The starting design was a 66-residue minibinder, two helices joined by a loop, set against an FF domain-containing protein from Pentapetalae. Both helices gathered around one loop of the target and the helical stretch after it, while the binder's own loop reached a separate target helix. All structures and binding effects here are computed rather than measured, and they may be mistaken.

Target sequence: MTDSRIHCGLLPLKKAAEEKAQARRDAASASFKSMLKEQGDITFNSRWSKVKESLRDDLRYKSMKHEDREFLFNEYISELKAAEHAAERETRAKRDEQEKLW

Starting design: SSPSPAELRIMIRAARRLRRRNFRILRRARAAGQASPDMRQIAKSTIRRLNRRIRRLRRLLAAAQN

Co-folded model of the target and the binder:
């Protein structure tokens, strides 16, 4: 990737600022997901409209853009669904293994 | 509809706990270089609102005990 249209003296400073901003966004997203995990009562059936009421005073919630909050919540829900599917597959595999021993 | 002294004490403890949590979150973000100017401003306003809430609740508690 080349940025030949950008003045050489400015490119390293602009790139460093963009990298720092991206690192901050990634850390904010990780903190928001950690906040969701801390609740303990969020399941894949949980609704954002209900969950967000308990989170309004947490700095990790307040520091996230409104449009990003529900997106990250939905990502977390998807992770919980995938974990549920994996657990169901393991339970079925254990049952099938027991049946083979008979 | 008016909270009892016991309820007011519970509300004060909850507000203080939330204030401590938010201080801790901000401190960790600052130590990691992840506390943007916007985050610092939001934290300041949030902590100020919690301080006002605690002062209001303490005044109500004092009034309810007289």
């Amino acid at each position: 990737m080349t940025d030949s249209r950008i003045h050489c003296g400015l490119l390293p400073l602009k790139k460093a600022a963009e990298e720092k901003a991206q690192a901050r966004r990634d850390a904010a997203s990780a903190s928001f997901k950690s906040m969701l995990k801390e609740q303990g009562d969020i399941t894949f059936n949980s609704r954002w409209s209900k969950v967000k009421e308990s989170l309004r005073d947490d700095l990790r919630y307040k520091s996230m853009k409104h449009e990003d909050r529900e997106f990250l919540f939905n990502e977390y829900i998807s992770e919980l669904k995938a974990a549920e599917h994996a657990a169901e597959r393991e339970t079925r595999a254990k049952r099938d293994e027991q049946e083979k021993l008979w | 509809s008016s909270p009892s002294p016991a309820e007011l004490r519970i509300m004060i403890r909850a507000a203080r706990r939330l204030r401590r949590r938010n201080f801790r979150i901000l401190r960790r973000a600052r130590a990691a270089g992840q506390a943007s100017p916007d985050m610092r401003q939001i934290a300041k306003s949030t902590i100020r609102r919690l301080n006002r809430r605690i002062r209001r609740l303490r005044r109500l508690l004092a009034a309810a005990q007289n």

Target Leu59 was the hub, touched by binder Asn22 and Ile25 from the first helix and Met39, Ile42 and Ala43 from the second. Beside it, target Asp57 and Asp58 formed salt bridges with binder Arg53 and Arg21, respectively. Each step below mutated the binder and was compared with the reference, the best design up to that point.

The first step was Asn22→Glu + Met39→Trp. Asn22 had hydrogen-bonded to the backbone of target Asp57 and Leu59, and both old residues had packed against Leu59. Predicted binding was much lower. The model found no reliable way to seat the binder. Glutamate lacks asparagine's hydrogen-bond donor and tryptophan may have been too bulky, so either could have been responsible.

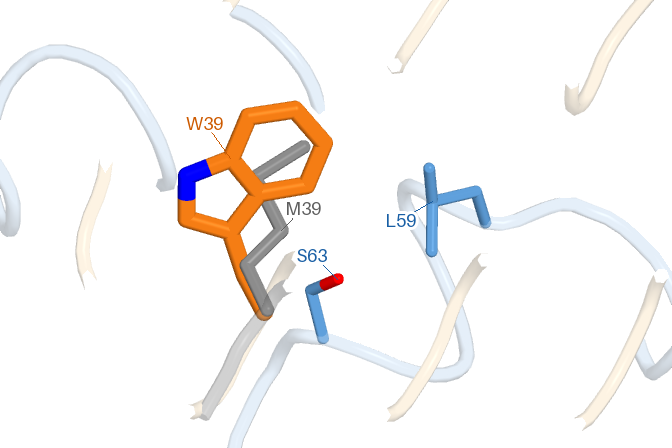
Met39→Trp near target Leu59 and Ser63, with the old side chain in gray, the new one in orange and target residues in blue. The close-ups each come from a single predicted structure, whose polar contacts are dashed; the text counts only contacts that most of the models share.

Next came Ile25→Asp + Ala35→Gln. Ile25 had rested on target Leu59 and Arg60, while Ala35 only grazed target Arg24. The computed verdict was a probable impairment. Asp25 sat close to the like charge of target Asp58, Gln35 found no lasting partner, and binder Met39 lost Leu59. Trading a hydrophobic contact for repulsion plausibly outweighed a few contacts gained elsewhere.

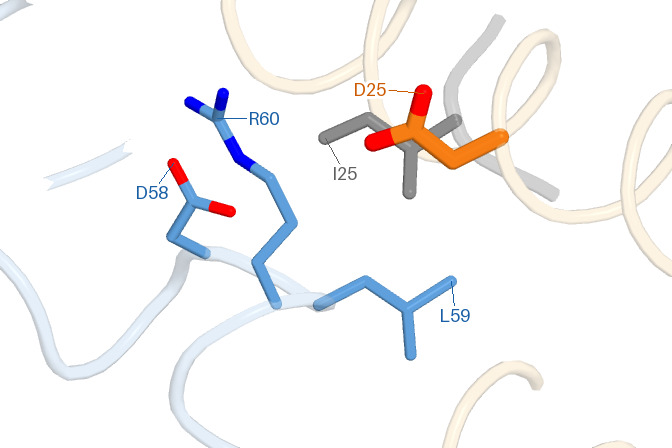
Ile25→Asp beside target Asp58, Leu59 and Arg60.

Gln34→Leu + Ser36→Trp changed the binder's loop. Gln34 had hydrogen-bonded to the backbone of target Arg24 and touched Ala27, and Ser36 had leaned on Arg24. With these mutations, engagement was expected to be severely impaired. No dependable pose emerged, perhaps because the loop could not fit so much hydrophobic bulk against the target helix.

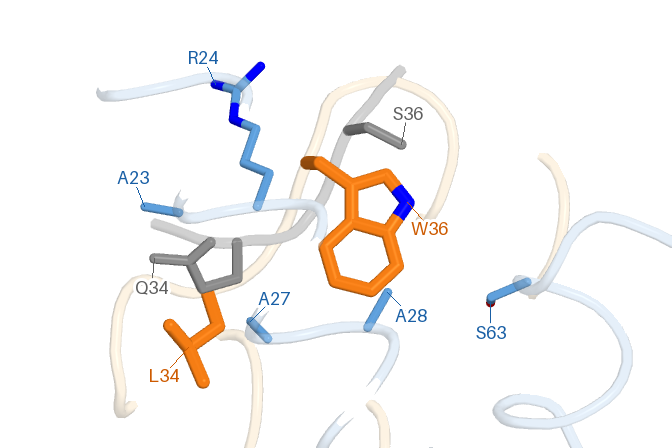
Gln34→Leu + Ser36→Trp near target Ala23, Arg24, Ala27 and Ala28.

Ile25→Tyr + Gln34→Asp replaced the binder residues lying on target Leu59 and Arg60, and on Arg24 and Ala27. The modelled affinity trailed the reference by a wide margin. The binder's placement became uncertain. Tyrosine may have crowded Leu59, or aspartate may have been a poor match for an alanine-rich surface.

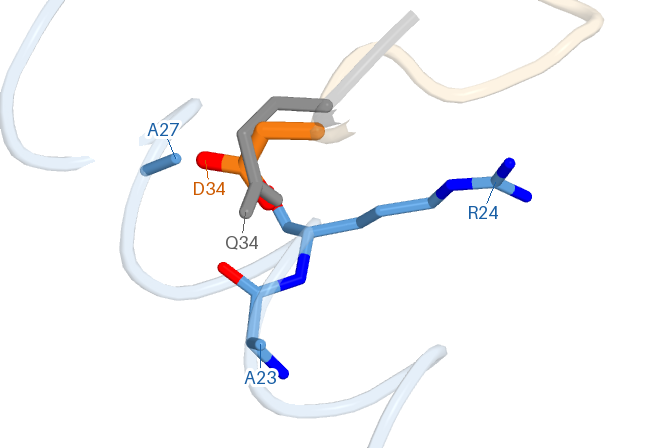
Gln34→Asp near target Ala23, Arg24 and Ala27.

Ile42→Asp + Thr46→Glu altered the second helix, where Ile42 had packed on target Leu59 and Lys62, and Thr46 on Lys62. Predicted binding was lower. The binder adopted a different pose, with Asp42 hydrogen-bonding to target Gln98 and touching Leu101, and Glu46 brushing Gln98. Although acids might seem natural partners for Lys62, the original site apparently preferred uncharged packing.

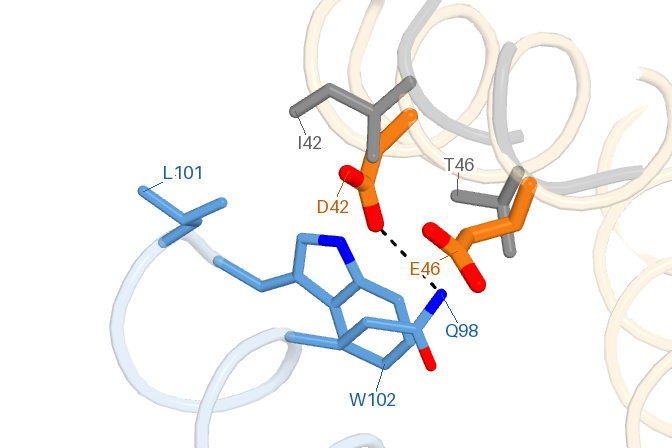
Ile42→Asp + Thr46→Glu near target Gln98, Leu101 and Trp102.

Arg53→Lys swapped the binder residue that formed a salt bridge with target Asp57. The prediction was a probable impairment. Lys53 kept the bridge, while binder Arg21 gained one with target Glu38 and binder Ser36 left target Arg24. These contacts did not clearly explain the loss, though arginine's broader head can grip a carboxylate with more hydrogen bonds.

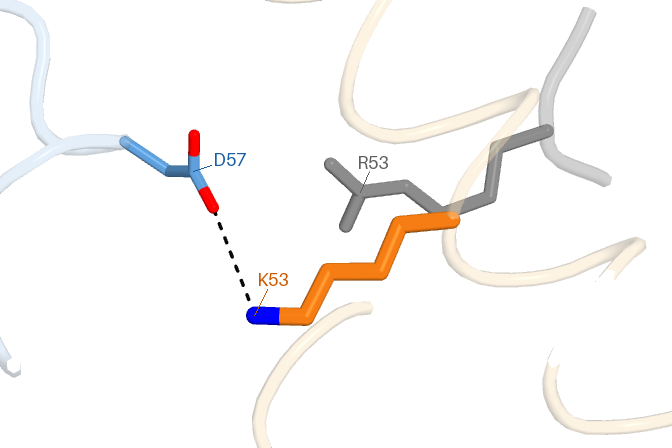
Arg53→Lys beside target Asp57.

Ile25→Val + Met39→Phe changed two residues that had flanked target Leu59, the first also touching Arg60. Engagement was predicted to be enhanced, and this design became the reference. Val25 kept both contacts, and Phe39 covered Leu59 and reached target Ser63. Binder Arg21 again paired with target Glu38, and Ser36 again left target Arg24. A smaller side chain on one side and a flat ring on the other may have fitted the leucine better, though their contributions could not be separated.

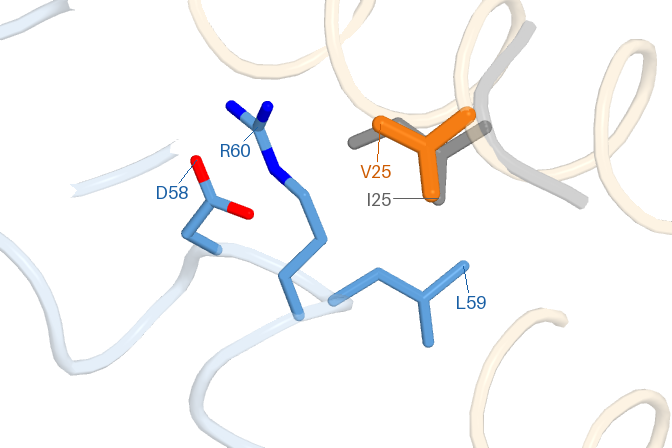
Ile25→Val beside target Asp58, Leu59 and Arg60.

Arg49→Phe + Arg53→Met removed two positive charges. Arg49 had sat near the like charge of target Lys62, and Arg53 had bridged to target Asp57. The computed affinity fell far short of the reference. No trustworthy pose remained, suggesting that any relief near Lys62 mattered less than keeping a positive partner for Asp57.

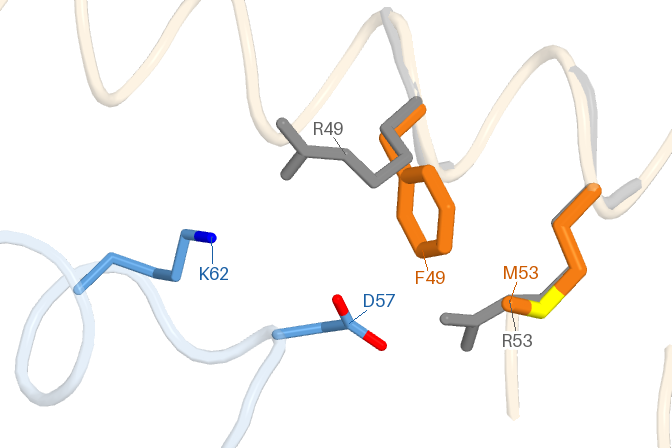
Arg49→Phe + Arg53→Met near target Asp57 and Lys62.

Ile42→Thr changed a residue then touching target Leu59, Lys62 and Ser63. Predicted binding held steady, and the reference stayed. Thr42 still met Leu59 and Lys62, probably because threonine retains isoleucine's branched base and a methyl group for packing.

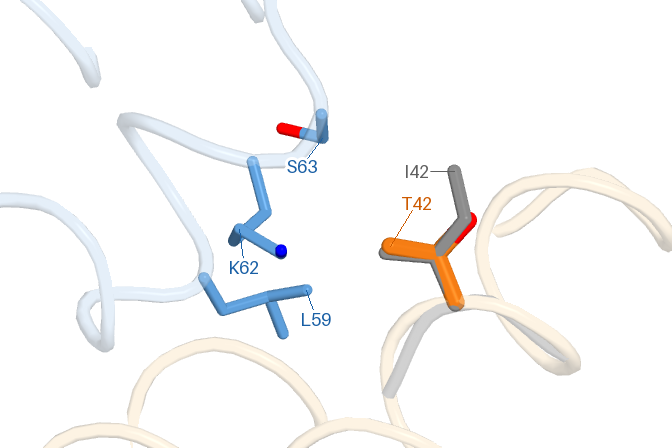
Ile42→Thr beside target Leu59, Lys62 and Ser63.

Ala29→Phe changed a first-helix position that had made no consistent contact with the target. The model called it a probable improvement, and it was carried forward. Phe29 lay across target Ala27, Ala28 and Ser31, and binder Ser36 regained target Arg24. Those small target side chains likely left an open surface that a ring could cover but alanine could not reach.

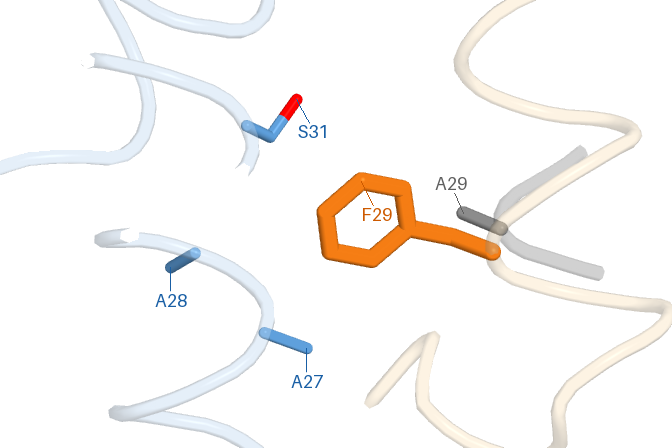
Ala29→Phe beside target Ala27, Ala28 and Ser31.

Leu26→Phe + Phe29→Leu exchanged two side chains. Leu26 had only skimmed target Leu59, while Phe29 had covered target Ala27, Ala28 and Ser31. Engagement was expected to be heavily impaired. Phe26 still only skimmed Leu59, Leu29 merely grazed Ala27 and Ser31, and binder Val25 lost Leu59. The ring seemed to have no comparable surface to cover from its new position.

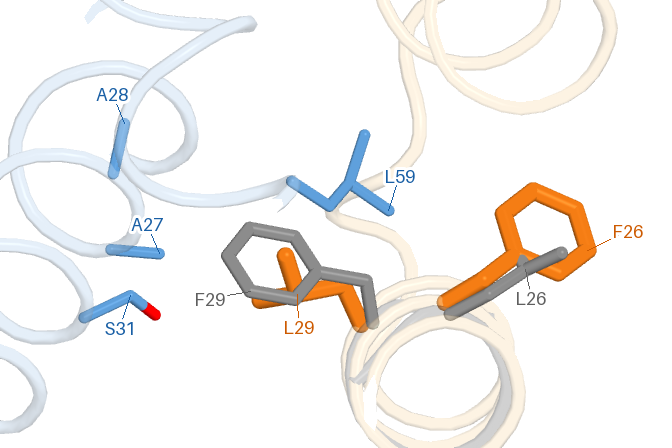
Leu26→Phe + Phe29→Leu near target Ala27, Ala28, Ser31 and Leu59.

Phe29→Leu + Ser36→Pro replaced that same ring along with the loop residue resting on target Arg24. The predicted affinity lagged far behind the reference. Neither new residue held a contact, and binder Gln34 lost its hold on Arg24, although binder Thr46 and Arg49 gained contacts around target Asp57. Leucine again failed to cover the patch, and proline may also have distorted the loop.

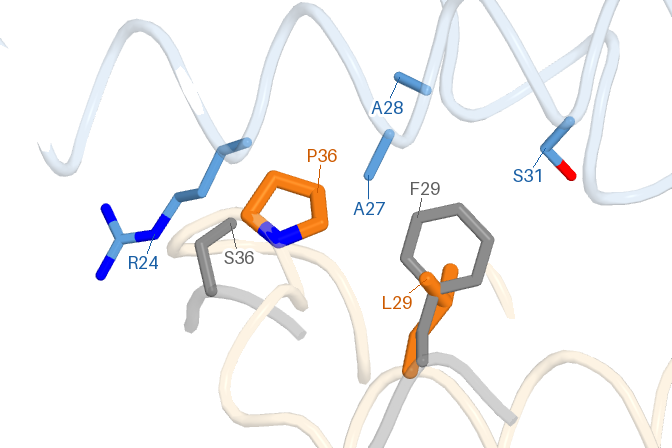
Phe29→Leu + Ser36→Pro near target Arg24, Ala27, Ala28 and Ser31.

Ile42→Thr was then tried on the Phe29 reference, where Ile42 packed only on target Lys62. Modelled binding was about the same, and isoleucine stayed. Thr42 touched target Leu59 and Lys62, and binder Arg49 formed a salt bridge with target Asp57. The extra contacts brought no evident benefit.

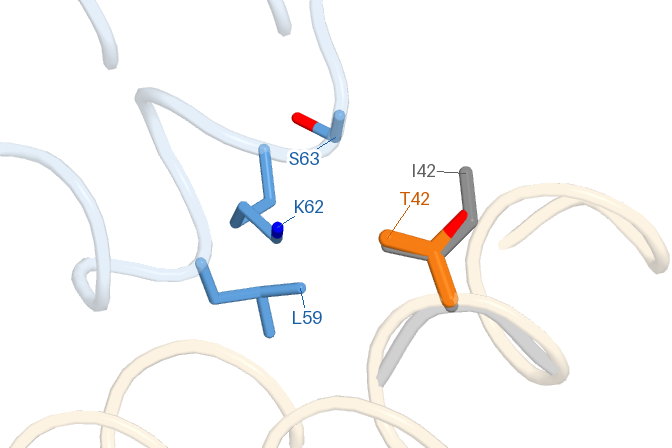
Ile42→Thr with target Leu59, Lys62 and Ser63.

Ile42→Ser put a still smaller side chain at that contact with target Lys62. The computed result was a probable impairment. Ser42 hardly reached target Leu59 or Lys62, though binder Thr46 picked up target Asp57. Serine differs from threonine by one methyl group, so that bit of packing probably mattered.

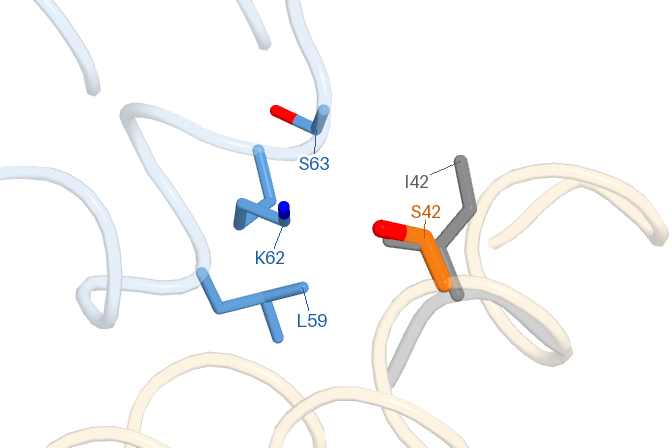
Ile42→Ser near target Leu59, Lys62 and Ser63.

Ile10→Arg changed an early first-helix residue with no regular target partner. Engagement was predicted to be preserved, and the reference stayed. Arg10 found no partner either, presumably being too far from the interface for its charge to matter.

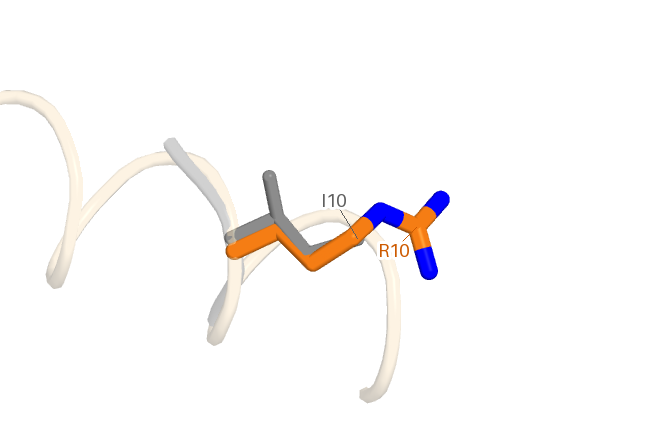
Ile10→Arg, with no target residue close enough to be drawn.

In Arg21→Phe + Leu50→Asp, the old arginine had bridged to target Glu38 while lying near Arg60, and the leucine had packed on target Asp57. The expected affinity was far below the reference. The pose shifted, neither new residue kept a contact, and binder Asn22 lost target Asp58. Removing a salt bridge and placing an acid near Asp57 could each have disfavored the original fit.

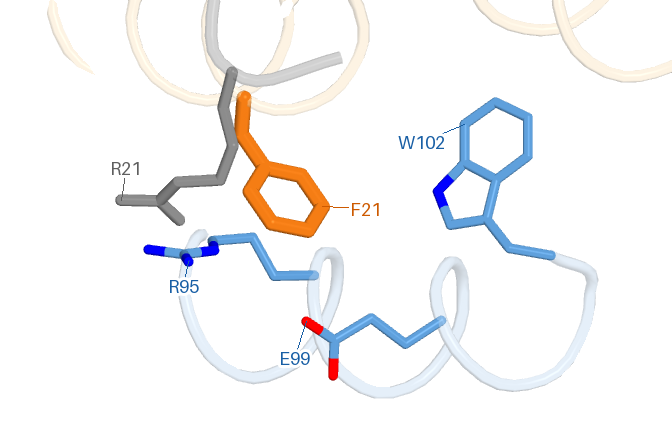
Arg21→Phe near target Arg95, Glu99 and Trp102.

Gln34→Val + Thr46→Leu acted on both patches. Gln34 had touched target Arg24 and Ala27 and hydrogen-bonded to the Arg24 backbone, while Thr46 only brushed target Asp57 and Lys62. Predicted binding was higher, making this the reference. Val34 gave up the hydrogen bond but packed on target Ala23, Arg24 and Ala27. Leu46 spanned target Asp57, Leu59 and Lys62, and binder Arg49 bridged to Asp57. Fuller nonpolar packing likely helped, though neither mutation was tested alone.

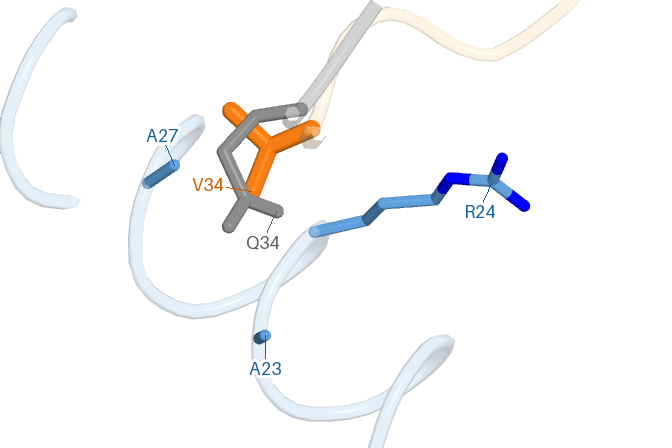
Gln34→Val beside target Ala23, Arg24 and Ala27.

Arg40→Glu + Ile42→Thr changed one residue without a stable target contact and one packed on target Leu59 and Lys62. The prediction was a probable wash, and neither mutation was kept. Glu40 stayed clear of the target and Thr42 retained both contacts, in line with the earlier tolerance of threonine.

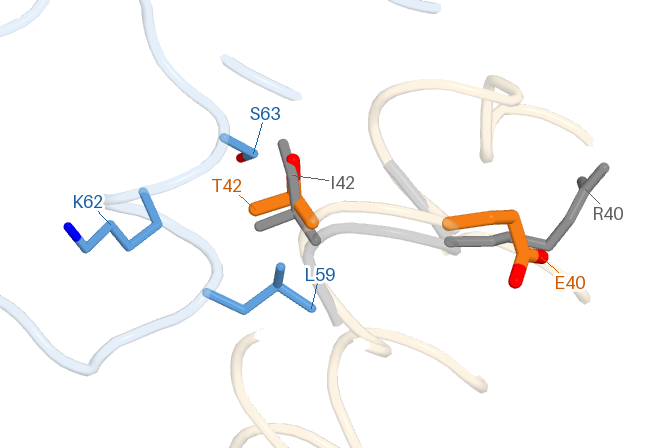
Arg40→Glu + Ile42→Thr near target Leu59, Lys62 and Ser63.

The best design overall carried Ile25→Val + Ala29→Phe + Gln34→Val + Met39→Phe + Thr46→Leu. It was predicted to bind far better than the start, with a confidently modelled interface.

Final design: SSPSPAELRIMIRAARRLRRRNFRVLRRFRAAGVASPDFRQIAKSLIRRLNRRIRRLRRLLAAAQN

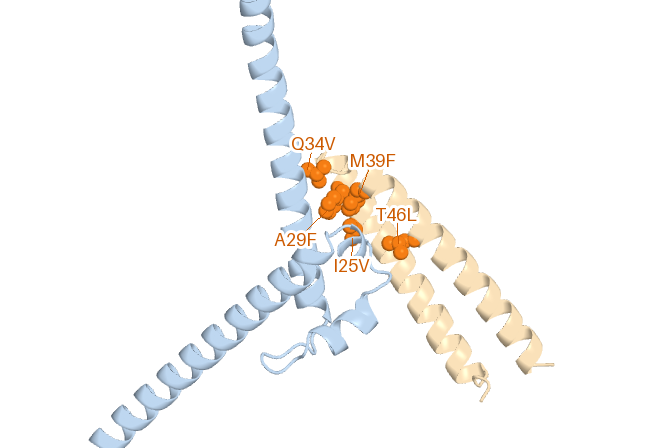
The whole final complex, with the target in pale blue, the binder in pale orange and the side chains that differ from the start as orange spheres.

Against this target, the predictions favored a close-fitting nonpolar collar around its Leu59, supplied by binder Val25, Phe39, Ile42, Ala43 and Leu46, with Asn22 hydrogen-bonding to the backbone alongside. Position 42 accepted isoleucine or threonine, but serine appeared too small. On the target helix running through Ala23, Arg24, Ala27, Ala28 and Ser31, they favored an aromatic ring at binder position 29, with compact Val34 and Ser36 in the loop. They also favored binder arginines at the rim, with Arg21 facing target Glu38 and Arg49 and Arg53 facing Asp57, and they preferred arginine to lysine at 53.

The predictions argued against acids at binder positions 22, 25, 34, 42, 46 and 50, against tryptophan at 36 or 39 and tyrosine at 25, and against leucine at 29 or proline at 36. Those warnings all came from paired mutations, so they apply most firmly to the combinations tried.